The site on the endoribonuclease HigB posed a problem of mixed chemistry: a binder had to cover nonpolar side chains along a helix, and on the strand and loops beside it, while accommodating the charged residues scattered among them. Burying hydrocarbon is generally favorable, but burying a charge without a partner is costly. The binder here was a nanobody. All structures and effects on binding were computed rather than measured, and may be mistaken.

Target sequence: MIESFRNKALKRYWTKGDEKGLRADWRLRIKIILDAIEVAHSPEELDIIGFGFHALTGDKNGRYAITVSRNWRITFGWHNSDAIDLDLEDYHGK

Starting nanobody: QVQLQESGGGLVQAGGSLRLSCAASGSVSDIIKMGWYRQAPGKQRELVAHSILSVLTFYADSVKGRFTISRDNAKNTVYLQMNSLKPEDTAVYYCNASQEIGEYDVEEYWGQGTQVTVSS

Backbone model:
Amino acid sequence: MIESFRNKALKRYWTKGDEKGLRADWRLRIKIILDAIEVAHSPEELDIIGFGFHALTGDKNGRYAITVSRNWRITFGWHNSDAIDLDLEDYHGK
Amino acid sequence: QVQLQESGGGLVQAGGSLRLSCAASGSVSDIIKMGWYRQAPGKQRELVAHSILSVLTFYADSVKGRFTISRDNAKNTVYLQMNSLKPEDTAVYYCNASQEIGEYDVEEYWGQGTQVTVSS
């Protein structure tokens, strides 16, 4: 289950149904990603074709990413059966 | 384009069962989510259940344990088995599908709806 958020727009959508903070062209994909994260029992269940799922490394070790757009990802940690600290991050391949 | 056609709605007594079907036709490749929403008179449309990539399923708390979603990939059809029906389940039930139409682009489709009426 989704337990916590770093990103305010994701939080407003998930807790209040307010999607106005989500970029319009990403809304449908973000909704699908959050629904999948909610029902997953482990991060590995999110390794689904089309999600671009992967574990992050370095200073983000213990976090995972799912692709929203070419340069943007939903990132999150995992604790027990819960996804934590969901964020929406701009990915720059440096 | 994807067209969705629901069937299986009707009138049933409380405690009864119905099975809804939704067949997808047209350009049906890369449908990543299929599911069911419902709308009762005077209320907002709410999610009932959906199947994500035929791997993950979600149910609203109000239907959990009573409703079961399933998908026949060969027929591009999703089913909703509704058991132990209550008057509160009375609504128009809409099939919904999400299709990936490009790199990260998603399109959404809706059926016309099927009426489910649960009498006491």
């Amino acid at each position: 289950m989704i337990e916590s958020f770093r990103n305010k727009a994701l939080k407003r959508y998930w807790t209040k149904g307010d999607e106005k903070g989500l970029r319009a062209d990403w809304r449908l994909r973000i909704k699908i990603i959050l629904d999948a994260i909610e029902v997953a029992h482990s991060p590995e269940e999110l390794d689904i074709i089309g999600f671009g799922f992967h574990a992050l490394t370095g200073d983000k070790n213990g976090r995972y990413a799912i692709t929203v757009s070419r340069n943007w990802r939903i990132t999150f940690g995992w604790h027990n059966s819960d996804a934590i600290d969901l964020d929406l991050e701009d990915y720059h391949g440096k | 384009q994807v067209q969705l056609q629901e069937s299986g709605g009707g009138l049933v007594q409380a405690g009864g069962s119905l099975r809804l079907s939704c067949a997808a036709s047209g350009s049906v490749s890369d449908i990543i989510k299929m599911g069911w929403y419902r709308q009762a008179p005077g209320k907002q449309r709410e999610l009932v259940a959906h199947s994500i990539l035929s791997v993950l399923t979600f149910y609203a708390d109000s239907v959990k344990g009573r409703f079961t979603i399933s998908r026949d990939n060969a027929k591009n059809t999703v089913y909703l088995q509704m058991n132990s029906l209550k008057p509160e389940d009375t609504a128009v039930y809409y099939c919904n599908a999400s299709q990936e139409i490009g790199e990260y682009d998603v399109e959404e489709y809706w059926g016309q709806g099927t009426q489910v009426t649960v009498s006491s």

Numbering ran sequentially along each chain, without an antibody scheme. In the starting model, CDR1 lay against target Ile32, CDR2 covered target Asp35, Ala36, Glu38, Val39 and Ile48, and CDR3 reached target Leu28, Arg29, Thr67, Ser69 and Arg70. A script chose the replacements, all in the nanobody. Each candidate was built from and compared with the best design so far, called the template.

Tyr104Phe, in CDR3, left predicted affinity about the same. The phenylalanine kept the tyrosine's contacts with target Arg29, Thr67, Ser69 and Arg70 and added Val68, suggesting that the hydroxyl contributed little. The starting design remained the template.

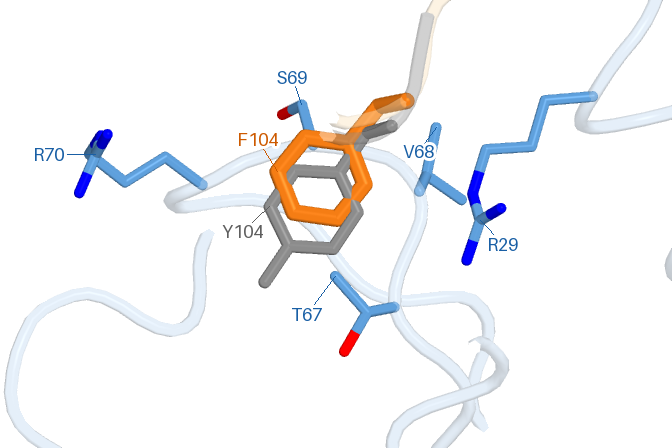
Tyr104Phe, with the old side chain in gray, the new in orange, and target Arg29, Thr67, Val68, Ser69 and Arg70 in blue. Only one of the repeated predictions is pictured each time, with dashes for its possible hydrogen bonds; the text follows the consensus of the predictions, so the two can differ.

With Glu108Leu, also in CDR3, predicted affinity fell sharply. The glutamate had rested against target Leu28, seemingly a natural partner for another leucine, yet the candidate could not be placed reliably on HigB. The old contact did not explain the loss.

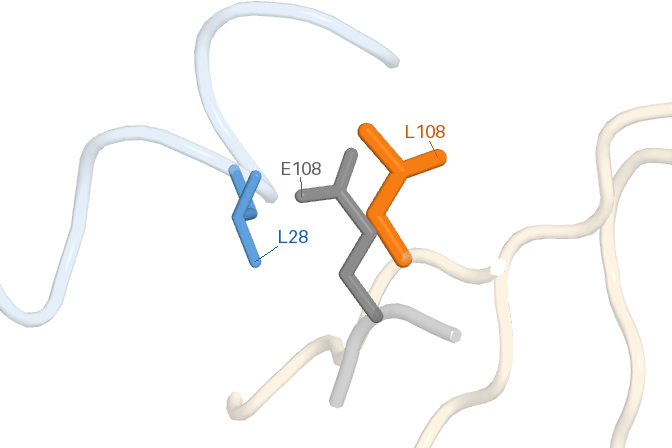
Glu108Leu beside target Leu28.

Leu56Gln, in CDR2, was predicted to impair binding severely. The leucine had covered target Ala36 and Val39, and no convincing complex emerged with glutamine. A polar amide was probably a poor match for side chains that offered it no hydrogen bonds.

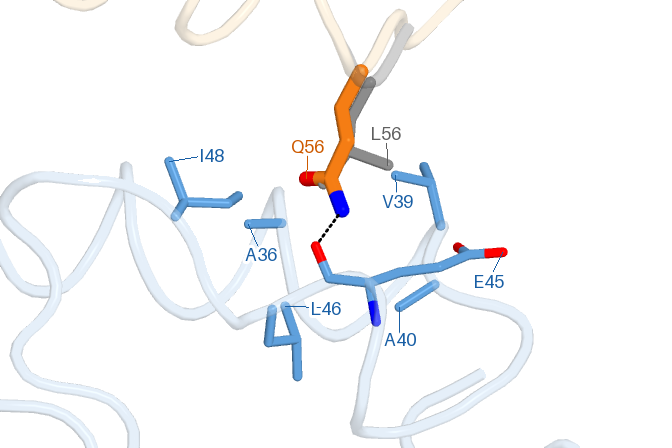
Leu56Gln with target Ala36, Val39, Ala40, Glu45, Leu46 and Ile48.

Computed binding went down with Ile52Tyr. This CDR2 isoleucine had fitted against target Asp35 and Ala36, whereas the tyrosine left the binding geometry uncertain. There may have been too little room for a ring so close to the helix.

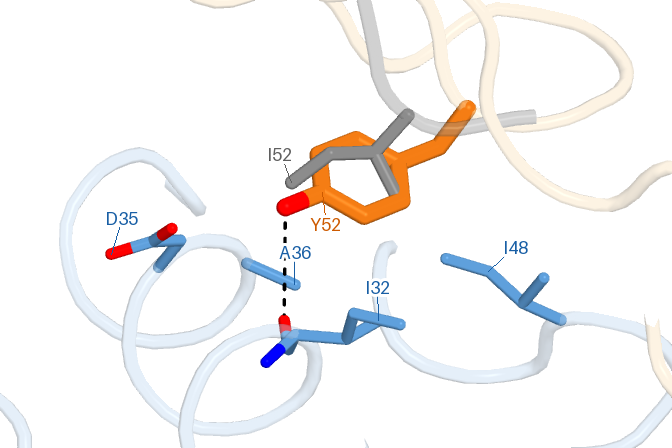
Ile52Tyr among target Ile32, Asp35, Ala36 and Ile48.

Thr57Ile raised predicted affinity, and this candidate became the template. Old and new side chains alike only grazed target Val39. However, their CDR2 neighbor Leu56 gained contact with target Ala40, while binder Lys33 came away from target Ile32. The benefit may therefore have been indirect, through a shift in how the loop sat.

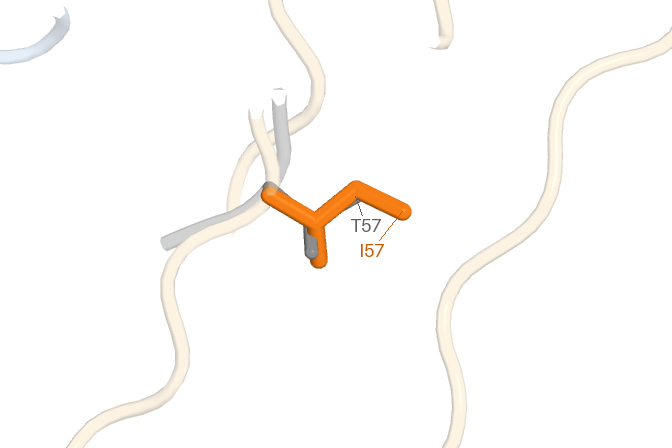
Thr57Ile, with no target residue near enough to be drawn.

Ser98Ile, in CDR3, was expected to hurt binding. Both side chains touched target Ile32, but binder Glu100 lost its salt bridge to target Arg29, and binder Leu56 and Tyr104 parted from target Ala40 and Val68, respectively. The branched side chain seemed to disturb the wider fit without finding a new partner.

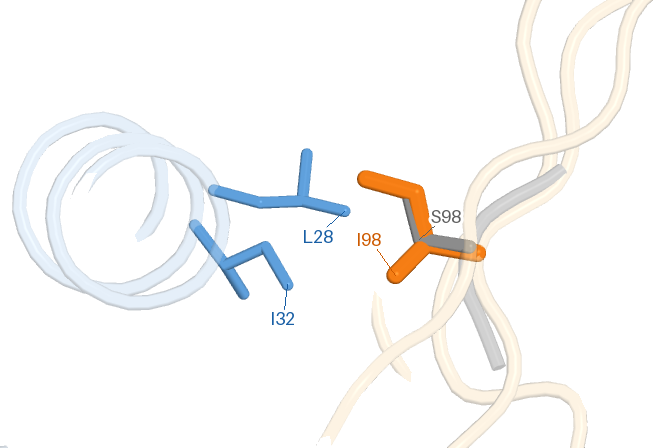
Ser98Ile beside target Leu28 and Ile32.

Predicted affinity decreased greatly with His50Lys. The CDR2 histidine had lain against target Asp35, and although lysine could in principle pair with that carboxylate, the model settled on no credible arrangement. The compact ring perhaps mattered more than a positive charge.

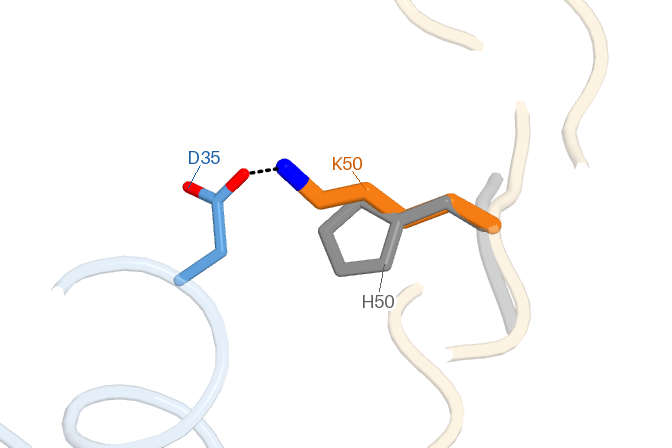
His50Lys next to target Asp35.

Lys33Arg, in CDR1, sent computed binding far down. In the template, the lysine formed a salt bridge with target Asp35; with arginine, the nanobody had no well-defined position. Since the charge was preserved, the broader guanidinium group was the likely difficulty.

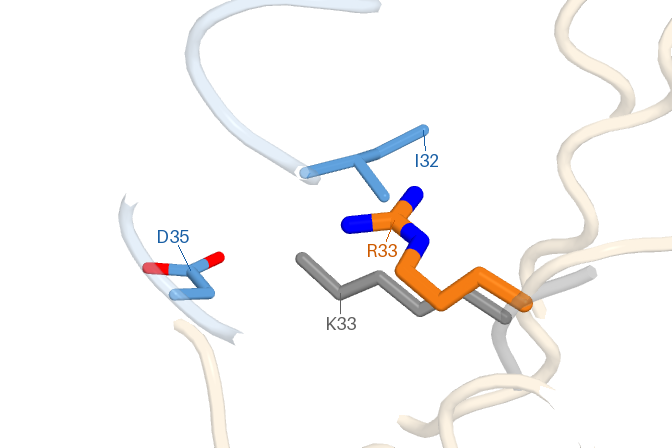
Lys33Arg with target Ile32 and Asp35.

Asp30Asn was predicted to improve binding and joined Thr57Ile in the template. It removed a negative charge from CDR1 with little change in shape. Neither residue made a lasting contact with HigB, so the contacts left this gain unexplained.

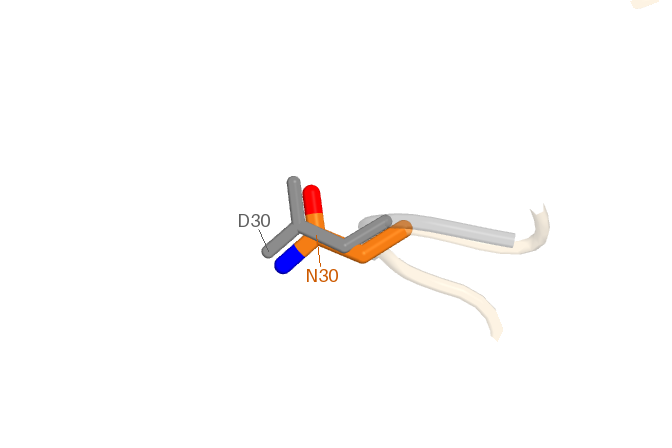
Asp30Asn, with no target residue within drawing distance.

On this new template, Tyr104Phe made no appreciable difference to predicted affinity and was not kept. Both rings lay against target Arg29 and the stretch from Thr67 to Arg70, again suggesting that the hydroxyl was dispensable.

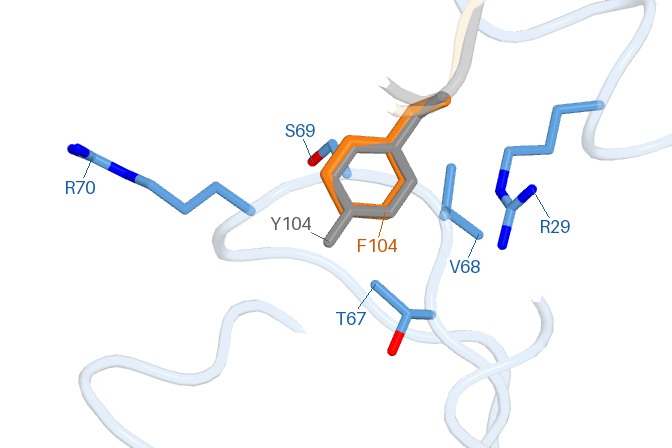
Tyr104Phe against target Arg29, Thr67, Val68, Ser69 and Arg70.

Ile52Met/Leu53Tyr/Val106His/Glu107Tyr was expected to hurt binding badly. In CDR2, Ile52 had met target Asp35 and Ala36, and Leu53 target Ile48. In CDR3, Val106 had nestled among target Leu28, Arg29 and Ile32, while Glu107 only brushed target Leu28. No dependable complex was obtained. Exchanging several fitted aliphatic side chains for longer or more polar ones plausibly spoiled the packing, though no single replacement could be blamed.

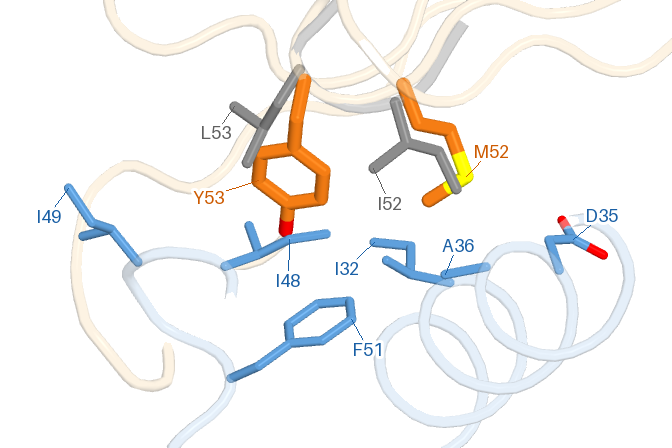
Ile52Met and Leu53Tyr with target Ile32, Asp35, Ala36, Ile48, Ile49 and Phe51.

With Ile57Leu/Ser98Asp/Glu100Arg/Tyr104Arg, predicted affinity fell steeply, and the binding mode was unresolved. Binder Glu100 had paired with target Arg29 and binder Tyr104 had leaned on it, so arginines at both positions could have repelled it. The aspartate also put a charge where serine had touched target Ile32, whereas binder position 57 was peripheral. These effects could not be separated.

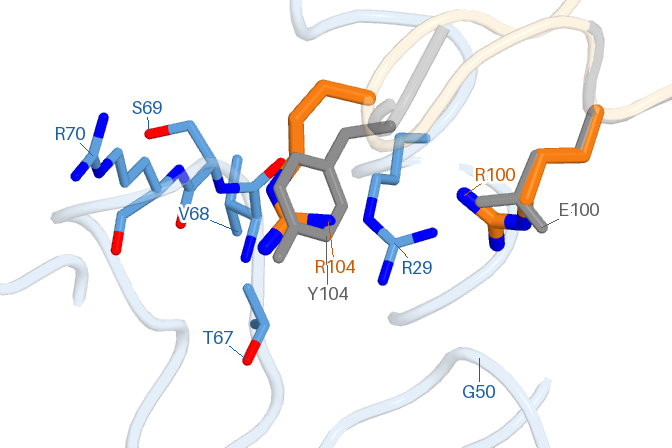
Tyr104Arg and Glu100Arg laid onto the earlier design's pose, with target Arg29, Gly50 and Thr67 through Arg70.

Ser98Ile, now in the presence of Asp30Asn, was predicted to impair binding strongly. The isoleucine reached target Leu28 as well as Ile32, but binder Leu56 again lost target Ala40, and binder Tyr104 lost target Val68. Extra local contact apparently did not amount to a better overall fit.

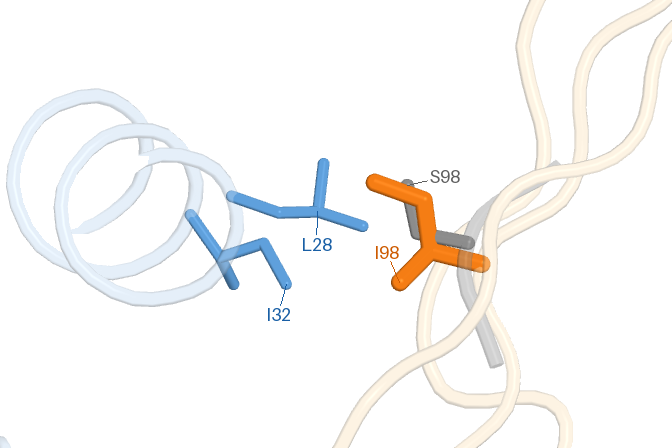
Ser98Ile near target Leu28 and Ile32.

Val106Trp lowered computed binding. The indole touched the same target residues as the valine, Leu28, Arg29 and Ile32, but binder Ile32 separated from target Ile32, and the bridge from binder Glu100 to target Arg29 broke. The large ring may have crowded its neighbors off the helix.

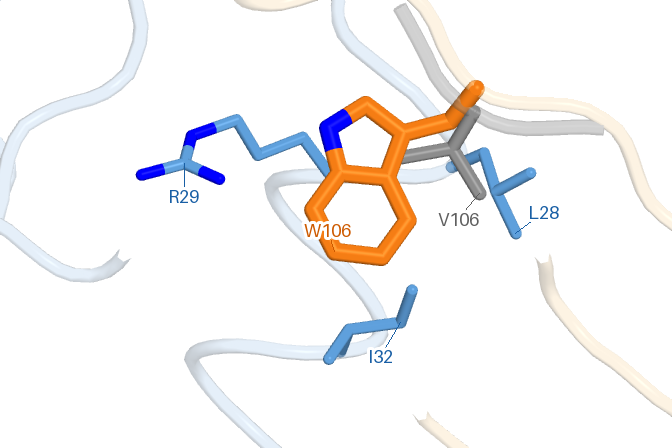
Val106Trp among target Leu28, Arg29 and Ile32.

Predicted affinity rose with Val55Arg/Phe58Tyr/Tyr104Phe/Glu107Val, and all four replacements entered the template. Binder Arg55 kept the valine's glancing contact with target Ile48 and came just within reach of target Glu45, possibly adding some electrostatic attraction. Binder Tyr58 stayed on target Val39, Val107 remained at the fringe of target Leu28, and Phe104 kept the ring's contacts except for target Val68. Tyr104Phe alone had been neutral, which pointed to the other replacements or to the combination, without singling one out.

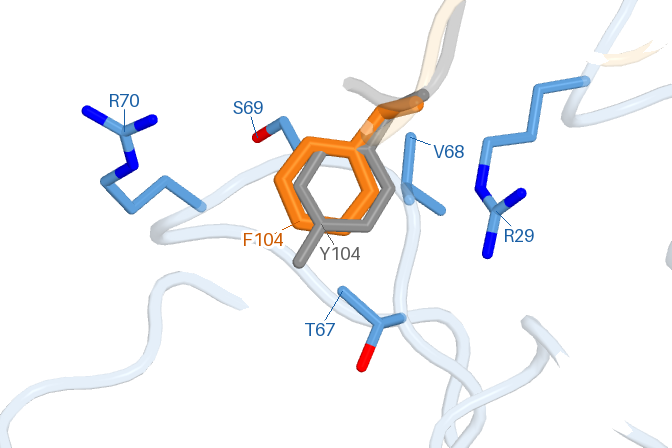
Tyr104Phe beside target Arg29 and Thr67 through Arg70.

Ile32Ala/Glu100Gln/Asp105Glu/Val107Ser decreased predicted affinity. The short alanine scarcely reached target Ile32, the neutral glutamine gave up the salt bridge to target Arg29, and binder Leu56 lost target Ala40. Binder positions 105 and 107 had little or no contact before or after, so the lost packing and charge pairing were the likelier causes, although neither was tested alone.

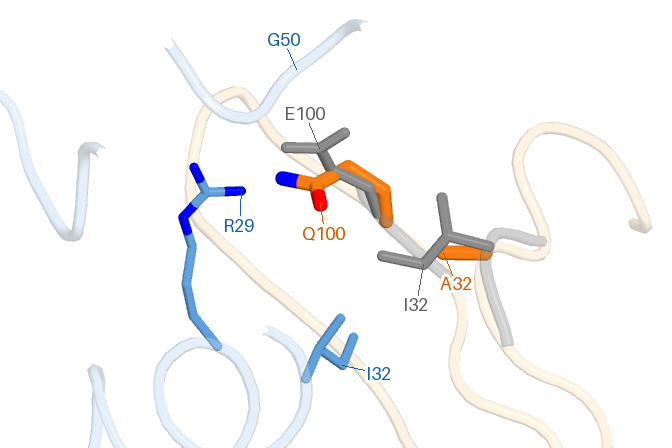
Glu100Gln and Ile32Ala with target Arg29, Ile32 and Gly50.

For Ile32Ala/Leu53Ser/Ser98Ile/Val106Phe, computed binding went down. The alanine largely withdrew from target Ile32, and the serine let go of target Ile48. Binder Ile98 added target Lys31, while binder Phe106 retained the valine's partners. Elsewhere, binder Leu56 traded target Ala36 for Ile48, and the salt bridge to target Arg29 disappeared. Trimming CDR1 and CDR2 while enlarging CDR3 may have reseated the nanobody unfavorably.

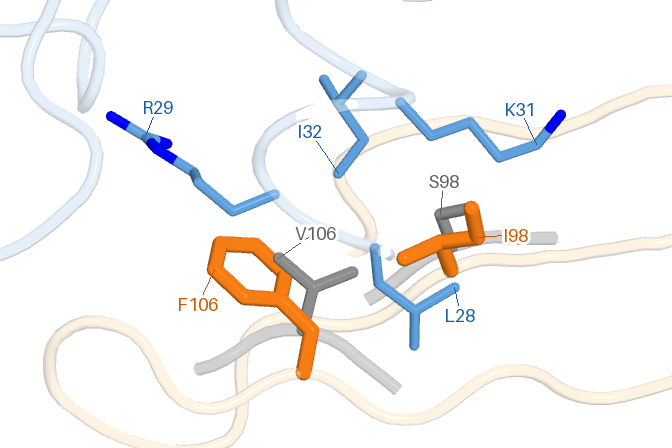
Val106Phe and Ser98Ile with target Leu28, Arg29, Lys31 and Ile32.

Ser98Ile alone, on the current template, was expected to hurt binding. It added target Leu28 to the serine's contact with target Ile32, and this time nothing was lost elsewhere. The contacts thus did not account for the result, although a preference for a small or polar residue would fit every isoleucine candidate at this position.

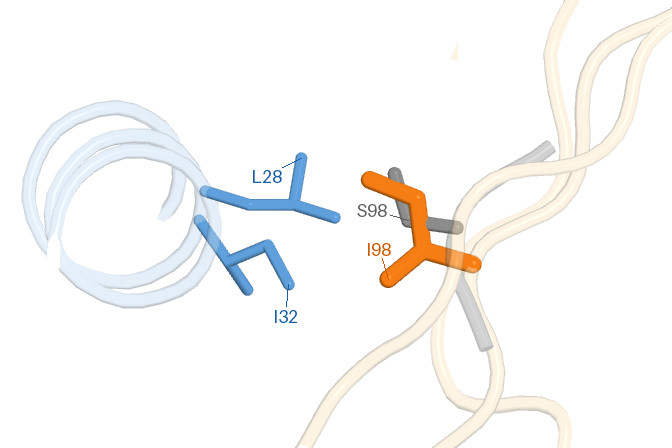
Ser98Ile alongside target Leu28 and Ile32.

With Phe104Ile, predicted affinity fell. The isoleucine still touched target Arg29 and Ser69 but no longer reached Thr67 or Arg70. Hydrophobicity alone seemed insufficient where a broad, flat ring had spanned helix and strand.

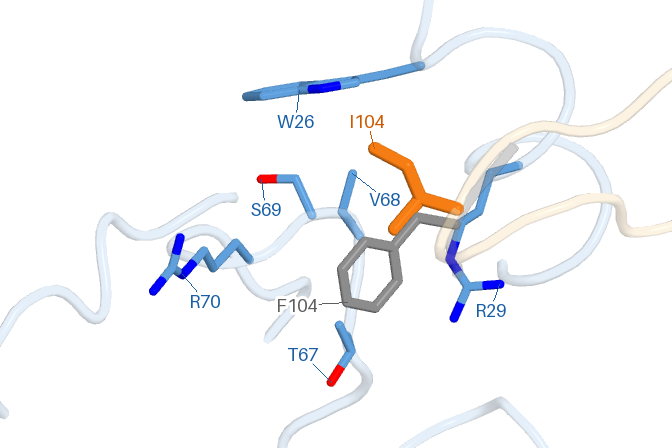
Phe104Ile with target Trp26, Arg29 and Thr67 through Arg70.

The best design overall was therefore Asp30Asn/Val55Arg/Thr57Ile/Phe58Tyr/Tyr104Phe/Glu107Val. Its predicted binding was far better than that of the starting nanobody, although the interface was modelled with only moderate confidence.

Final nanobody: QVQLQESGGGLVQAGGSLRLSCAASGSVSNIIKMGWYRQAPGKQRELVAHSILSRLIYYADSVKGRFTISRDNAKNTVYLQMNSLKPEDTAVYYCNASQEIGEFDVVEYWGQGTQVTVSS

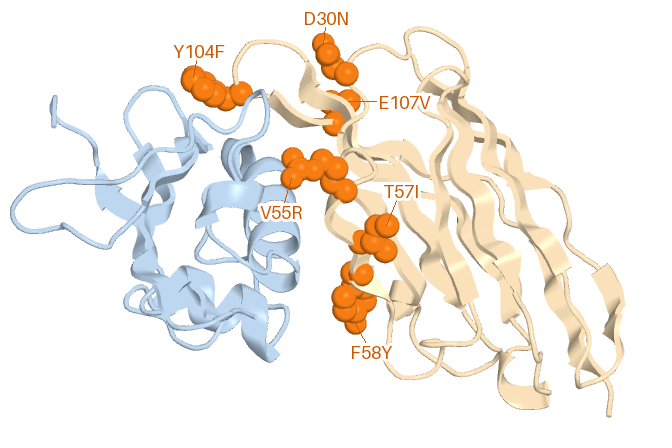
The final complex, with HigB in pale blue, the nanobody in pale orange, and side chains that differ from the start as orange spheres.

Taken together, the predictions favored closely fitted aliphatic side chains over the target's nonpolar surface: binder Ile32 on target Ile32, Ile52 on target Ala36, Leu53 on target Ile48, Leu56 on target Ala36, Val39 and Ala40, and Val106 on target Leu28 and Ile32. They favored specific partners for the charges, with binder Lys33 and His50 at target Asp35 and binder Glu100 at target Arg29. The evidence for binder positions 32, 53 and 100 came from contacts and combined replacements only. Binder position 104 was best served by an aromatic ring, either tyrosine or phenylalanine, and a ring at position 58 lay on target Val39.

The predictions disfavored large rings at binder positions 52 and 106, a polar amide at 56, isoleucine in place of Ser98, leucine in place of Glu108, and even the plausible basic replacements facing target Asp35. The gains came in candidates that preserved the chemistry of this core and altered its margins, with isoleucine at binder position 57, asparagine at 30, and the set that included arginine at 55.